A glutamate lying beside a cluster of phenylalanine and leucine side chains is the most distinctive residue of this largely helical site on a DUF924 family protein from Aeromonas. The binder is a three-helix miniprotein of 69 residues.

Target sequence: MQPWQPLLDFWFGDDSGDAPRAARQAPLWWGKSRETDALLAHRFGELAQAAAEGELAHWAEVPVGRLALILPLEHAESREQQARSVALFEALAAELADGPARETFEGFADFARRHQVIIQRFGRFPHRNTILGRTSTPEEAEFLQQPGSGF

Starting binder sequence: MSARELLVLAYIAIEYGSVMFPLSDADEEEKDELIEKFYRVINNPDSTEEEYKELADEMFKLVNKVLKQ

Modelled complex:
Amino acid sequence: MQPWQPLLDFWFGDDSGDAPRAARQAPLWWGKSRETDALLAHRFGELAQAAAEGELAHWAEVPVGRLALILPLEHAESREQQARSVALFEALAAELADGPARETFEGFADFARRHQVIIQRFGRFPHRNTILGRTSTPEEAEFLQQPGSGF
Amino acid sequence: MSARELLVLAYIAIEYGSVMFPLSDADEEEKDELIEKFYRVINNPDSTEEEYKELADEMFKLVNKVLKQ
Repeated sequence: MQPWQPLLDFWFGDDSGDAPRAARQAPLWWGKSRETDALLAHRFGELAQAAAEGELAHWAEVPVGRLALILPLEHAESREQQARSVALFEALAAELADGPARETFEGFADFARRHQVIIQRFGRFPHRNTILGRTSTPEEAEFLQQPGSGF
Repeated sequence: MSARELLVLAYIAIEYGSVMFPLSDADEEEKDELIEKFYRVINNPDSTEEEYKELADEMFKLVNKVLKQ
């Protein structure tokens, strides 16, 4: 079993065959609950710590492993980890042949840069403030009225 | 990267992209059809390199369509 398989199974669901996978995973993917967000923060926090300690370097050696690494990095409220997320998408796009696959990962890199800009500006993701029990600043509250503030 | 690995990457890209953007009903339907085809192709030991490449391209094209919205 590849070491990233549990993260992929967690995020995308396993092949259990009970109910459609999308229906089972939709609350995790775009549900806005305190319990779901806390679970994500815990799981991604453990992976982000392992990455900082160099324990996941072998994930970066193959494209699927790099994509699995990006999930915890992209959610991190850390300037350094956001920069690493952008770099991984950019590197993956550069390794792919010109065509639909490269176009996809260039687009994902653009969205990763959008995450990075938010962390550079606020040091945190304002759209998570309510779920995390954090009071938004006036600047964050103004930002939250804009389209795309929650991605 | 092998064609099979490219197809697995396309599957993960579809799932990742569907988390980034809610899809229209039509795009959800197309996604469901592509995922069903993915499981048939990836689980069939007789699938060819060309079948892997063709399905991966279809899947990436859906993601790119959604990204342009």

All structures here are models, and every effect on binding is an estimate that no experiment has checked.

The glutamate is the target's Glu74, and the binder's first helix lies across the hydrophobic surface next to it. The third helix runs against the target's stretch from Pro100 to Phe108, while the second reaches toward the target's Arg21. Each variant is built on and compared with the reference, the best design up to that point.

The first variant has leucine in place of Phe21, a binder loop residue resting on the target's Phe111. Were the binder to take on this substitution, predicted binding would be about the same, so the reference stands. Leucine keeps the contact, suggesting that it needs no aromatic ring. Elsewhere, the binder's Tyr11 loses its hydrogen bond to the target's Arg21.

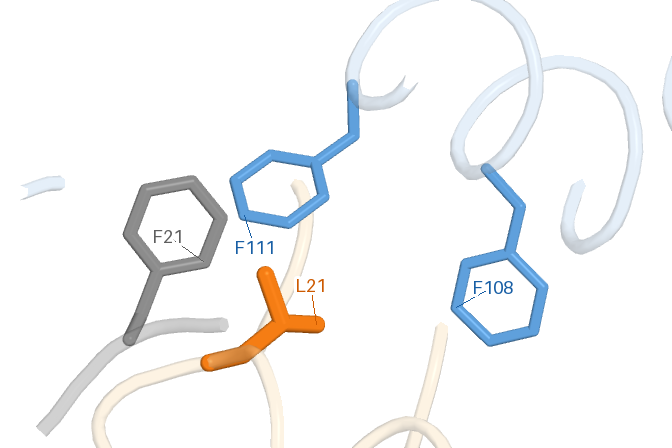
Leucine in place of Phe21 near Phe108 and Phe111, with the old side chain gray, the new one orange and target residues blue. Here and below, any dashes link polar atoms that lie close in one sampled model; the text goes by what most predictions agree on, which may be fewer bonds.

On the third helix, tryptophan in place of Phe60 comes with histidine in place of Asn64. Phe60 lies against the target's Pro100, Ala101, Thr104 and Phe105, while Asn64 hydrogen-bonds to Thr104 and the nearby backbone. The modeled complex suggests that the pair loosens binding greatly, and it is dropped. No reliable pose emerges. Larger rings may not fit this close-packed patch, though either substitution could be responsible.

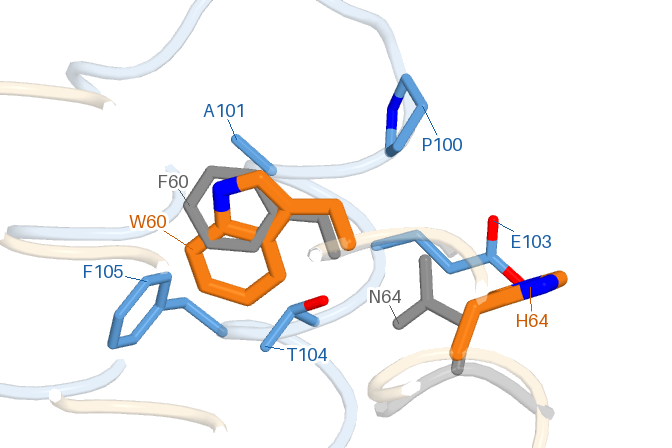
Tryptophan at 60 and histidine at 64, laid onto the earlier pose beside the target's Pro100, Glu103, Thr104 and Phe105.

Alanine in place of Ser18, on the first helix, is paired with valine in place of Arg40, on the second. Neither original residue has a lasting target contact. In the model the pair neither helps nor hurts binding, and the reference is kept. The new side chains also stay clear of the target, which probably explains the indifference.

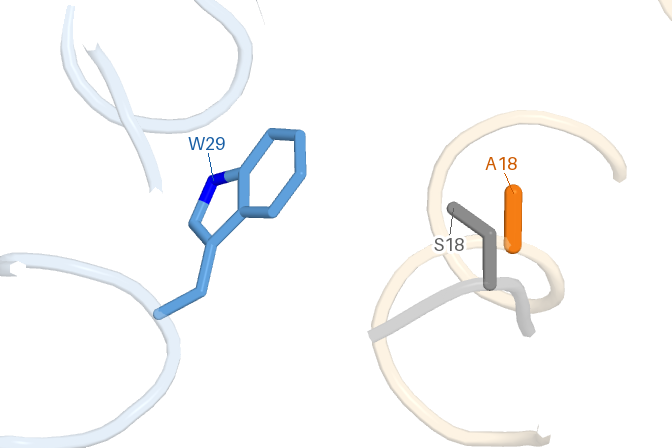
Alanine in place of Ser18, with the target's Trp29.

Next come lysine in place of Tyr16 and threonine in place of Ile35. Tyr16, on the first helix, touches the target's Leu71, Phe89 and Phe108 and hydrogen-bonds to Glu74; Ile35, on the second, makes no consistent contact. Predicted binding is judged better, and this variant becomes the reference. Lys16 lies along the target's Phe12, Phe89 and Phe108 and forms a salt bridge with Glu74. A hydrocarbon stem with a charged tip plausibly suits an acid among aromatic rings, although Thr35, still out of contact, may contribute. The binder's Leu9 gains the target's Leu67, while its Phe21 leaves Phe111.

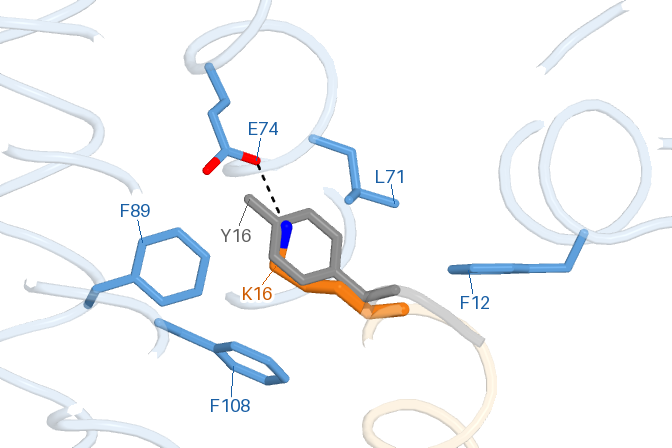
Lysine in place of Tyr16 among the target's Phe12, Leu71, Glu74, Phe89 and Phe108.

Aspartate in place of Pro22 accompanies leucine in place of Asn64. The loop proline touches the target's Trp30, and the asparagine hydrogen-bonds to Glu103, Thr104 and the backbone of Pro100. The prediction classes this variant as strongly affinity-reducing, and it is discarded. The model finds no dependable placement. Leucine cannot supply asparagine's hydrogen bonds, a likely cause, but losing the rigid proline could also matter.

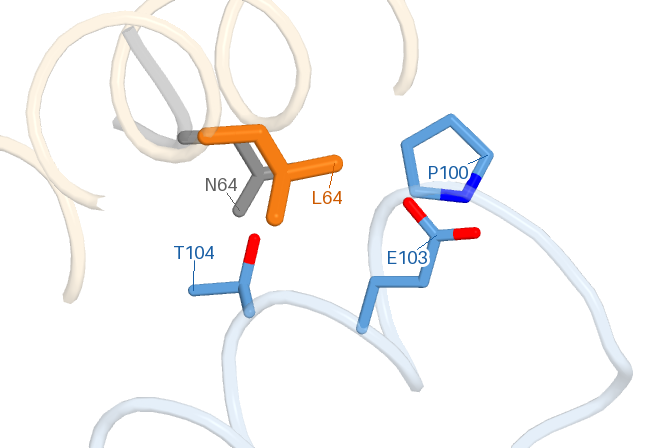
Leucine in place of Asn64, with the target's Pro100, Glu103 and Thr104.

Another variant has arginine in place of Glu15 and histidine in place of Tyr39. Glu15, on the first helix, touches the target's Phe12 and pairs with its Arg21; Tyr39, on the second, hydrogen-bonds to the target's Asp15. If tested, it should come out ahead of the reference, which it now replaces. The pose shifts, and Arg15 forms salt bridges with the target's Asp9 and Asp15 and a hydrogen bond to the Gly13 backbone. His39 keeps the bond to Asp15, which the binder's Tyr11 and Thr35 now also reach. Engaging these acids seems to outweigh having a like charge near Arg21, though the substitutions are not tested separately.

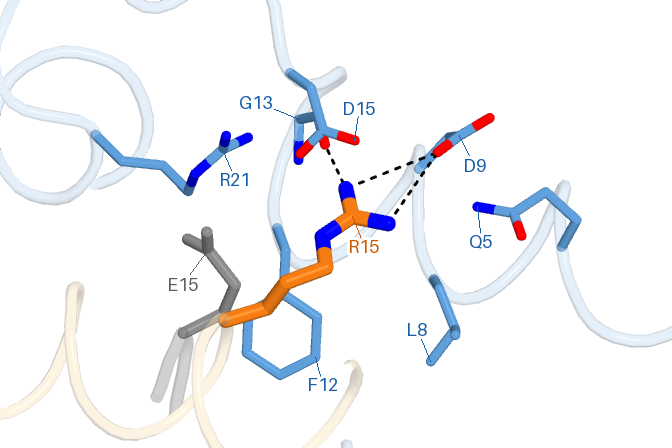
Arginine in place of Glu15 near the target's Asp9, Phe12, Gly13, Asp15 and Arg21.

Phenylalanine in place of Val19 is combined with arginine in place of Asn64. Val19, on the first helix, touches the target's Phe12, Arg21 and Trp29, and Asn64 holds the hydrogen bonds already described. Were the binder to adopt both, the expected result would be a loss of binding, so neither is kept. Phe19 meets the target's Phe12, Ala22 and Trp29. Arg64 pairs with Glu103, but the backbone hydrogen bonds vanish, as does the salt bridge from the binder's Lys68. That exchange may be the cost, or the added bulk at 19.

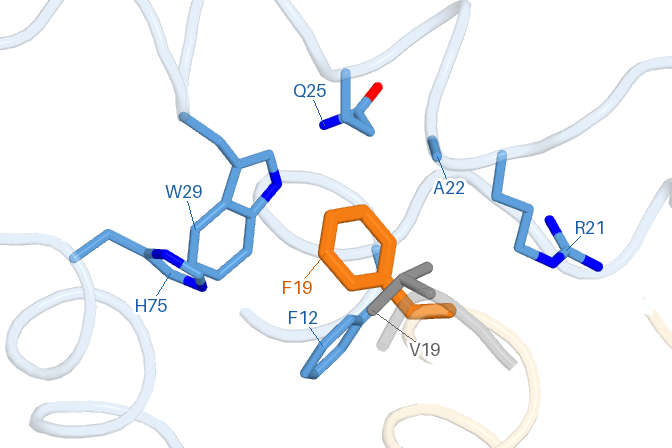
Phenylalanine in place of Val19, with the target's Phe12, Arg21, Ala22 and Trp29.

The third helix then takes glutamine in place of Asp57, which only grazes the target's Pro100, and leucine in place of Phe60, which spans Pro100 to Phe105. The modeled complex points to much looser binding, and the reference stays. Gln57 makes no lasting contact, Leu60 falls short of Phe105, and the binder's Lys61 leaves Pro100. Losing the aromatic ring is the likelier cause, given how peripheral position 57 is.

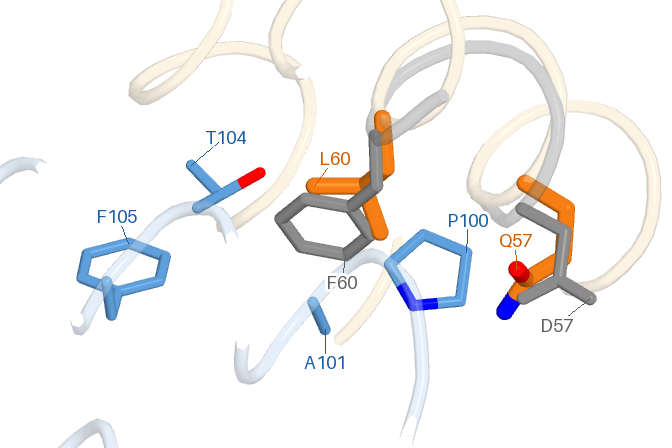
Leucine at 60 and glutamine at 57, facing the target's Pro100, Ala101, Thr104 and Phe105.

Alanine in place of Ile12 shortens a first-helix side chain that touches the target's Leu8, Val64 and Leu67. Evaluated in the model, the substitution helps binding and is carried forward. Ala12 touches only Leu8; the binder's Glu5 gains the target's Pro63, and its Leu9 loses Val64. These contacts do not explain the gain, though a smaller residue may let the helix settle more comfortably.

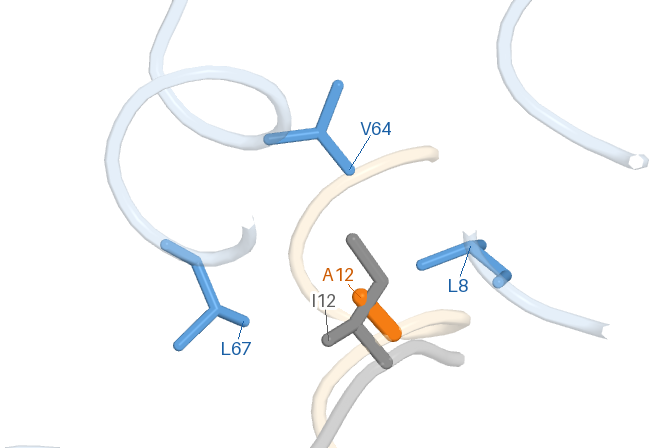
Alanine in place of Ile12, with the target's Leu8, Val64 and Leu67.

One variant brings together serine in place of Val19, glutamate in place of Met20 and arginine in place of Glu36. Val19 touches the target's Phe12, Arg21 and Trp29, Met20 covers Phe108 and Phe111, and Glu36, on the second helix, has no regular partner. Its computed binding is judged better, making it the reference. Ser19 retains only Phe12, Glu20 touches Phe111 but sits near the like-charged Glu74, and Arg36 stays free. The benefit may be indirect, since the binder's Lys16, Phe21 and Leu67 pick up the target's Leu71, Phe111 and Gly107, respectively. No single substitution can be credited.

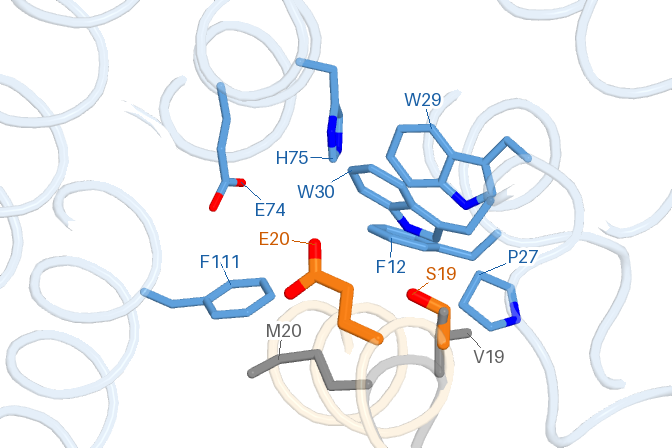
Serine at 19 and glutamate at 20 near the target's Phe12, Trp29, Glu74 and Phe111.

Arginine in place of Lys68 alters the third-helix residue that forms a salt bridge with the target's Glu103. The prediction is affinity-neutral, and lysine stays. Arg68 hardly reaches Glu103, and the binder's Ser19 slips off the target's Phe12, so neither contact appears essential.

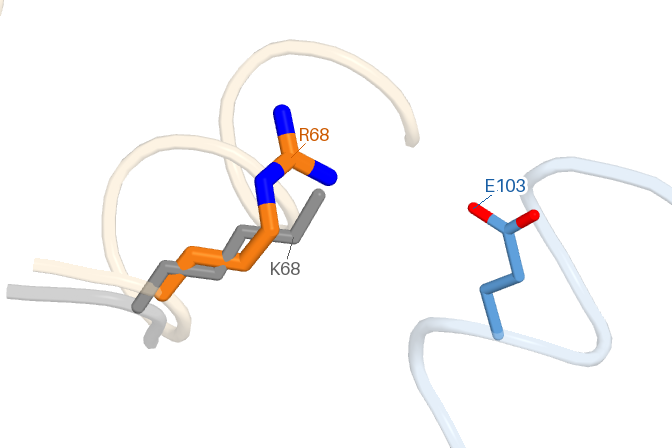
Arginine in place of Lys68, with the target's Glu103.

Tyrosine in place of Arg15 comes with lysine in place of Glu20 and asparagine in place of Lys68. The old residues engage the target's Asp9 and Asp15, its Phe111, and its Glu103, respectively. If tested, this variant should fall behind the reference, so it is set aside. Tyr15 keeps only the target's Phe12, Lys20 brushes Phe151, and Asn68 scarcely meets Glu103. The binder's Tyr11 also loses its hydrogen bonds. Dismantling the network around the aspartates is the most plausible cause, though it is not isolated.

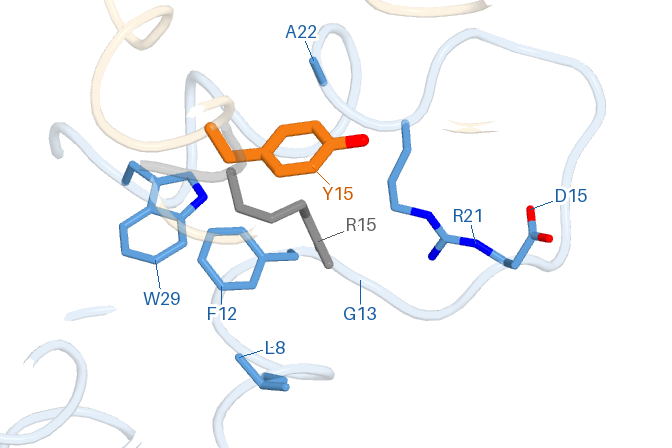
Tyrosine in place of Arg15 near the target's Phe12, Gly13, Asp15 and Arg21.

Leucine in place of Ser18, which skims the target's Gln25, is paired with glutamate in place of Leu23, a loop residue without a stable contact. Were the binder to take on both, no real change in binding would be expected, and the reference holds. Neither new residue engages the target. A salt bridge appears between the binder's Asp32 and the target's Arg21, perhaps offsetting packing lost at Phe12 and Gly107.

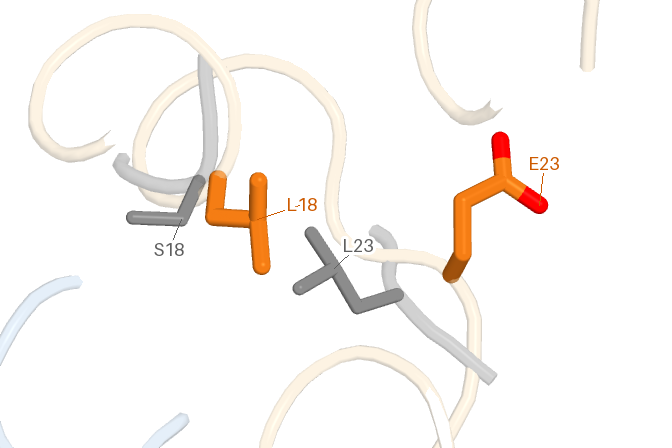
Leucine at 18 and glutamate at 23, with no target residue close enough to draw.

Isoleucine in place of Val63 enlarges a third-helix residue that touches the target's Thr104 and Phe108. The modeled complex suggests essentially unchanged binding, and valine remains. Ile63 keeps Phe108 but not Thr104, so either branched hydrophobic residue seems adequate.

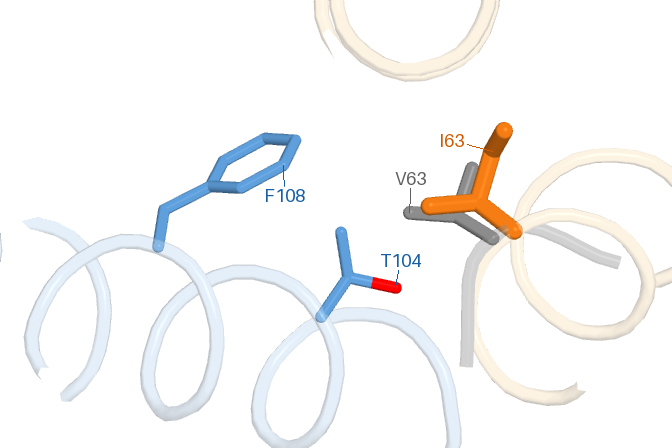
Isoleucine in place of Val63, with the target's Thr104 and Phe108.

The first helix takes methionine in place of Arg4, histidine in place of Lys16 and asparagine in place of Ser19. Arg4 grazes the target's Gln2, Lys16 pairs with Glu74 amid hydrophobic side chains, and Ser19 touches Phe12. In the model this combination hurts binding badly and is not retained. Met4 remains marginal, Asn19 moves to Trp29, and His16 loses both Phe89 and the salt bridge. Histidine, shorter and mostly neutral, probably cannot satisfy Glu74 as lysine does, although the other substitutions may share the cost.

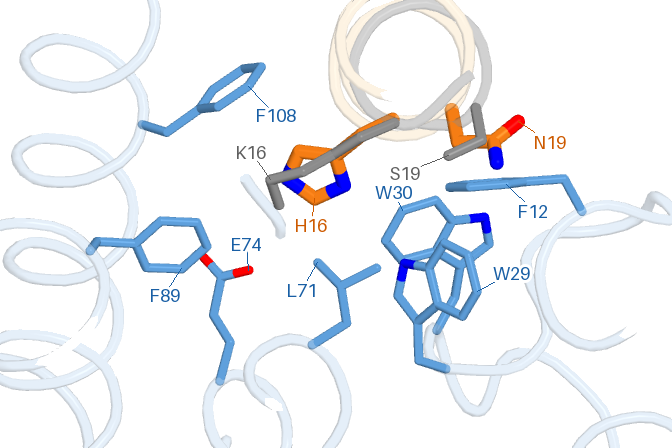
Histidine at 16 and asparagine at 19 near the target's Phe12, Trp29, Glu74 and Phe89.

Valine in place of Ala13 adds bulk where the first helix meets the target's Phe108. Its predicted binding is judged worse, so alanine stays. Val13 adds contact with Phe105, but the binder's Lys16 loses Glu74, Ala12 loses the target's Leu8, and Tyr11 loses its bond to Gln5. The branched side chain may prop the helix away from these partners.

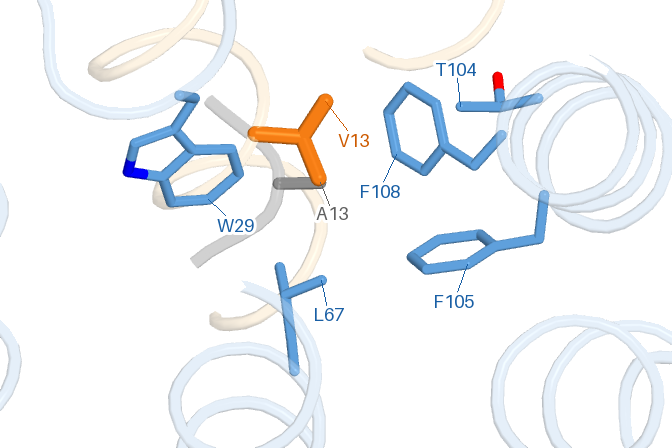
Valine in place of Ala13, with the target's Leu67, Phe105 and Phe108.

Tyrosine in place of Leu9 is tried with tryptophan in place of His39. Leu9, on the first helix, sits against the target's Pro63, Leu67 and Phe105, and His39 hydrogen-bonds to its Asp15. The variant is computed to be affinity-reducing and is left behind. Both new residues keep the old contacts, with Tyr9 adding Leu92 and Trp39 adding Gln5. Nothing in these contacts accounts for the loss, although crowding or a buried hydroxyl could.

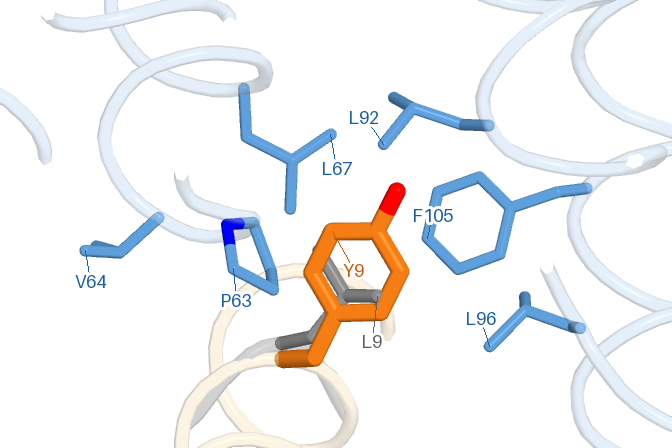
Tyrosine in place of Leu9 among the target's Pro63, Leu67, Leu92 and Phe105.

Serine in place of Ala13, which touches the target's Phe108, is joined by leucine in place of Ser18, at the fringe of Gln25. If tested, the pair should trail the reference, which is unchanged. Ser13 still meets Phe108, Leu18 finds no partner, and the binder's Phe21 loses Phe111. Leucine at 18 is tolerated in an earlier pairing, so a polar hydroxyl on this hydrophobic face is the stronger suspect.

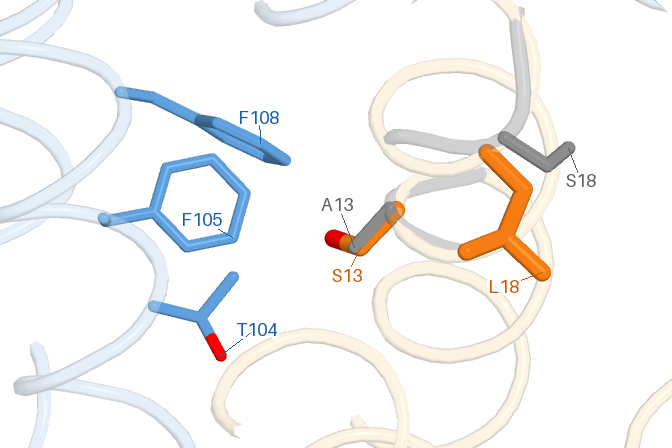
Serine at 13 and leucine at 18, with the target's Thr104, Phe105 and Phe108.

Leucine in place of Ser18 also appears with alanine in place of Asp32, on the second helix. The serine barely meets the target's Gln25, and the aspartate has no persistent contact. Were the binder to take on both, predicted binding would weaken, so neither is adopted. The new residues make no steady contacts, yet the binder's Phe21 leaves Phe111 and Phe60 loses a backbone hydrogen bond to Thr104. The cause is unclear; removing an acid near the target's arginines may contribute.

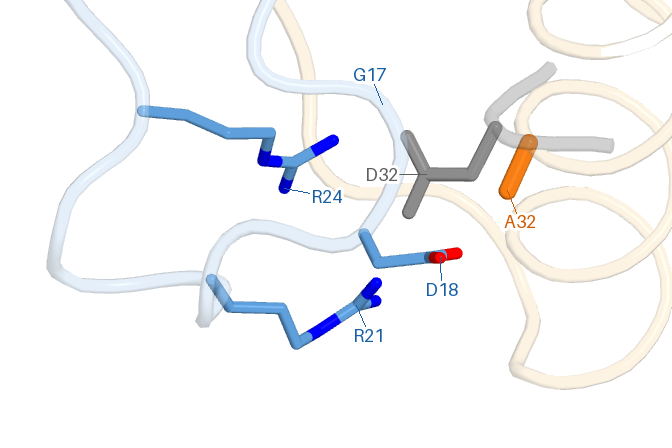
Alanine in place of Asp32 near the target's Asp18, Arg21 and Arg24.

The best design overall is the current reference, which differs from the start by Ala12, Arg15, Lys16, Ser19, Glu20, Thr35, Arg36 and His39. Its interface is modeled with confidence, and its predicted binding is far better than the starting design's.

Final binder sequence: MSARELLVLAYAAIRKGSSEFPLSDADEEEKDELTRKFHRVINNPDSTEEEYKELADEMFKLVNKVLKQ

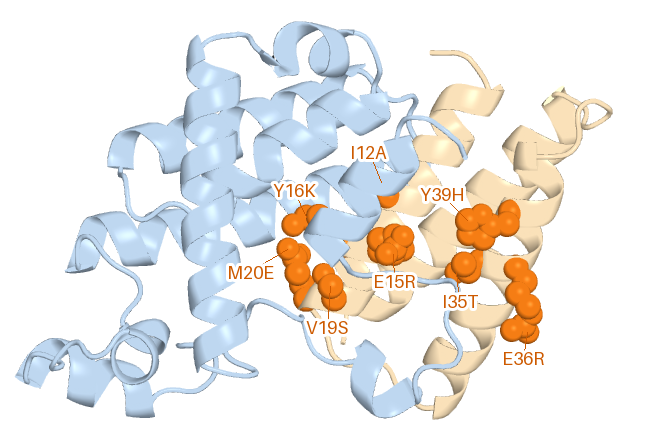
The whole final complex, with the target pale blue, the binder pale orange and the side chains that differ from the start as orange spheres.

For this target, the predictions favor long, positively charged side chains on the binder's first helix: lysine at 16, crossing the aromatic cluster to the target's Glu74, and arginine at 15, meeting its Asp9 and Asp15. Binder Tyr11 and His39 add hydrogen bonds to that same Asp15. Alanine is preferred at 12 and 13, with leucine at 9 against the target's Pro63, Leu67 and Phe105.

On the third helix, they favor phenylalanine at 60 and asparagine at 64, which together hold the target's Pro100 to Phe105 stretch. Every variant altering either is predicted to bind worse, though each carries another substitution. Binder positions 21 and 63 accept similar hydrophobic residues, and 68 accepts arginine. The predictions argue against extra bulk along the first helix's contact face, a polar residue at 13, and giving up the positive charge at 15 or 16. Added contacts alone are a poor guide here, since they can accompany weaker modeled binding.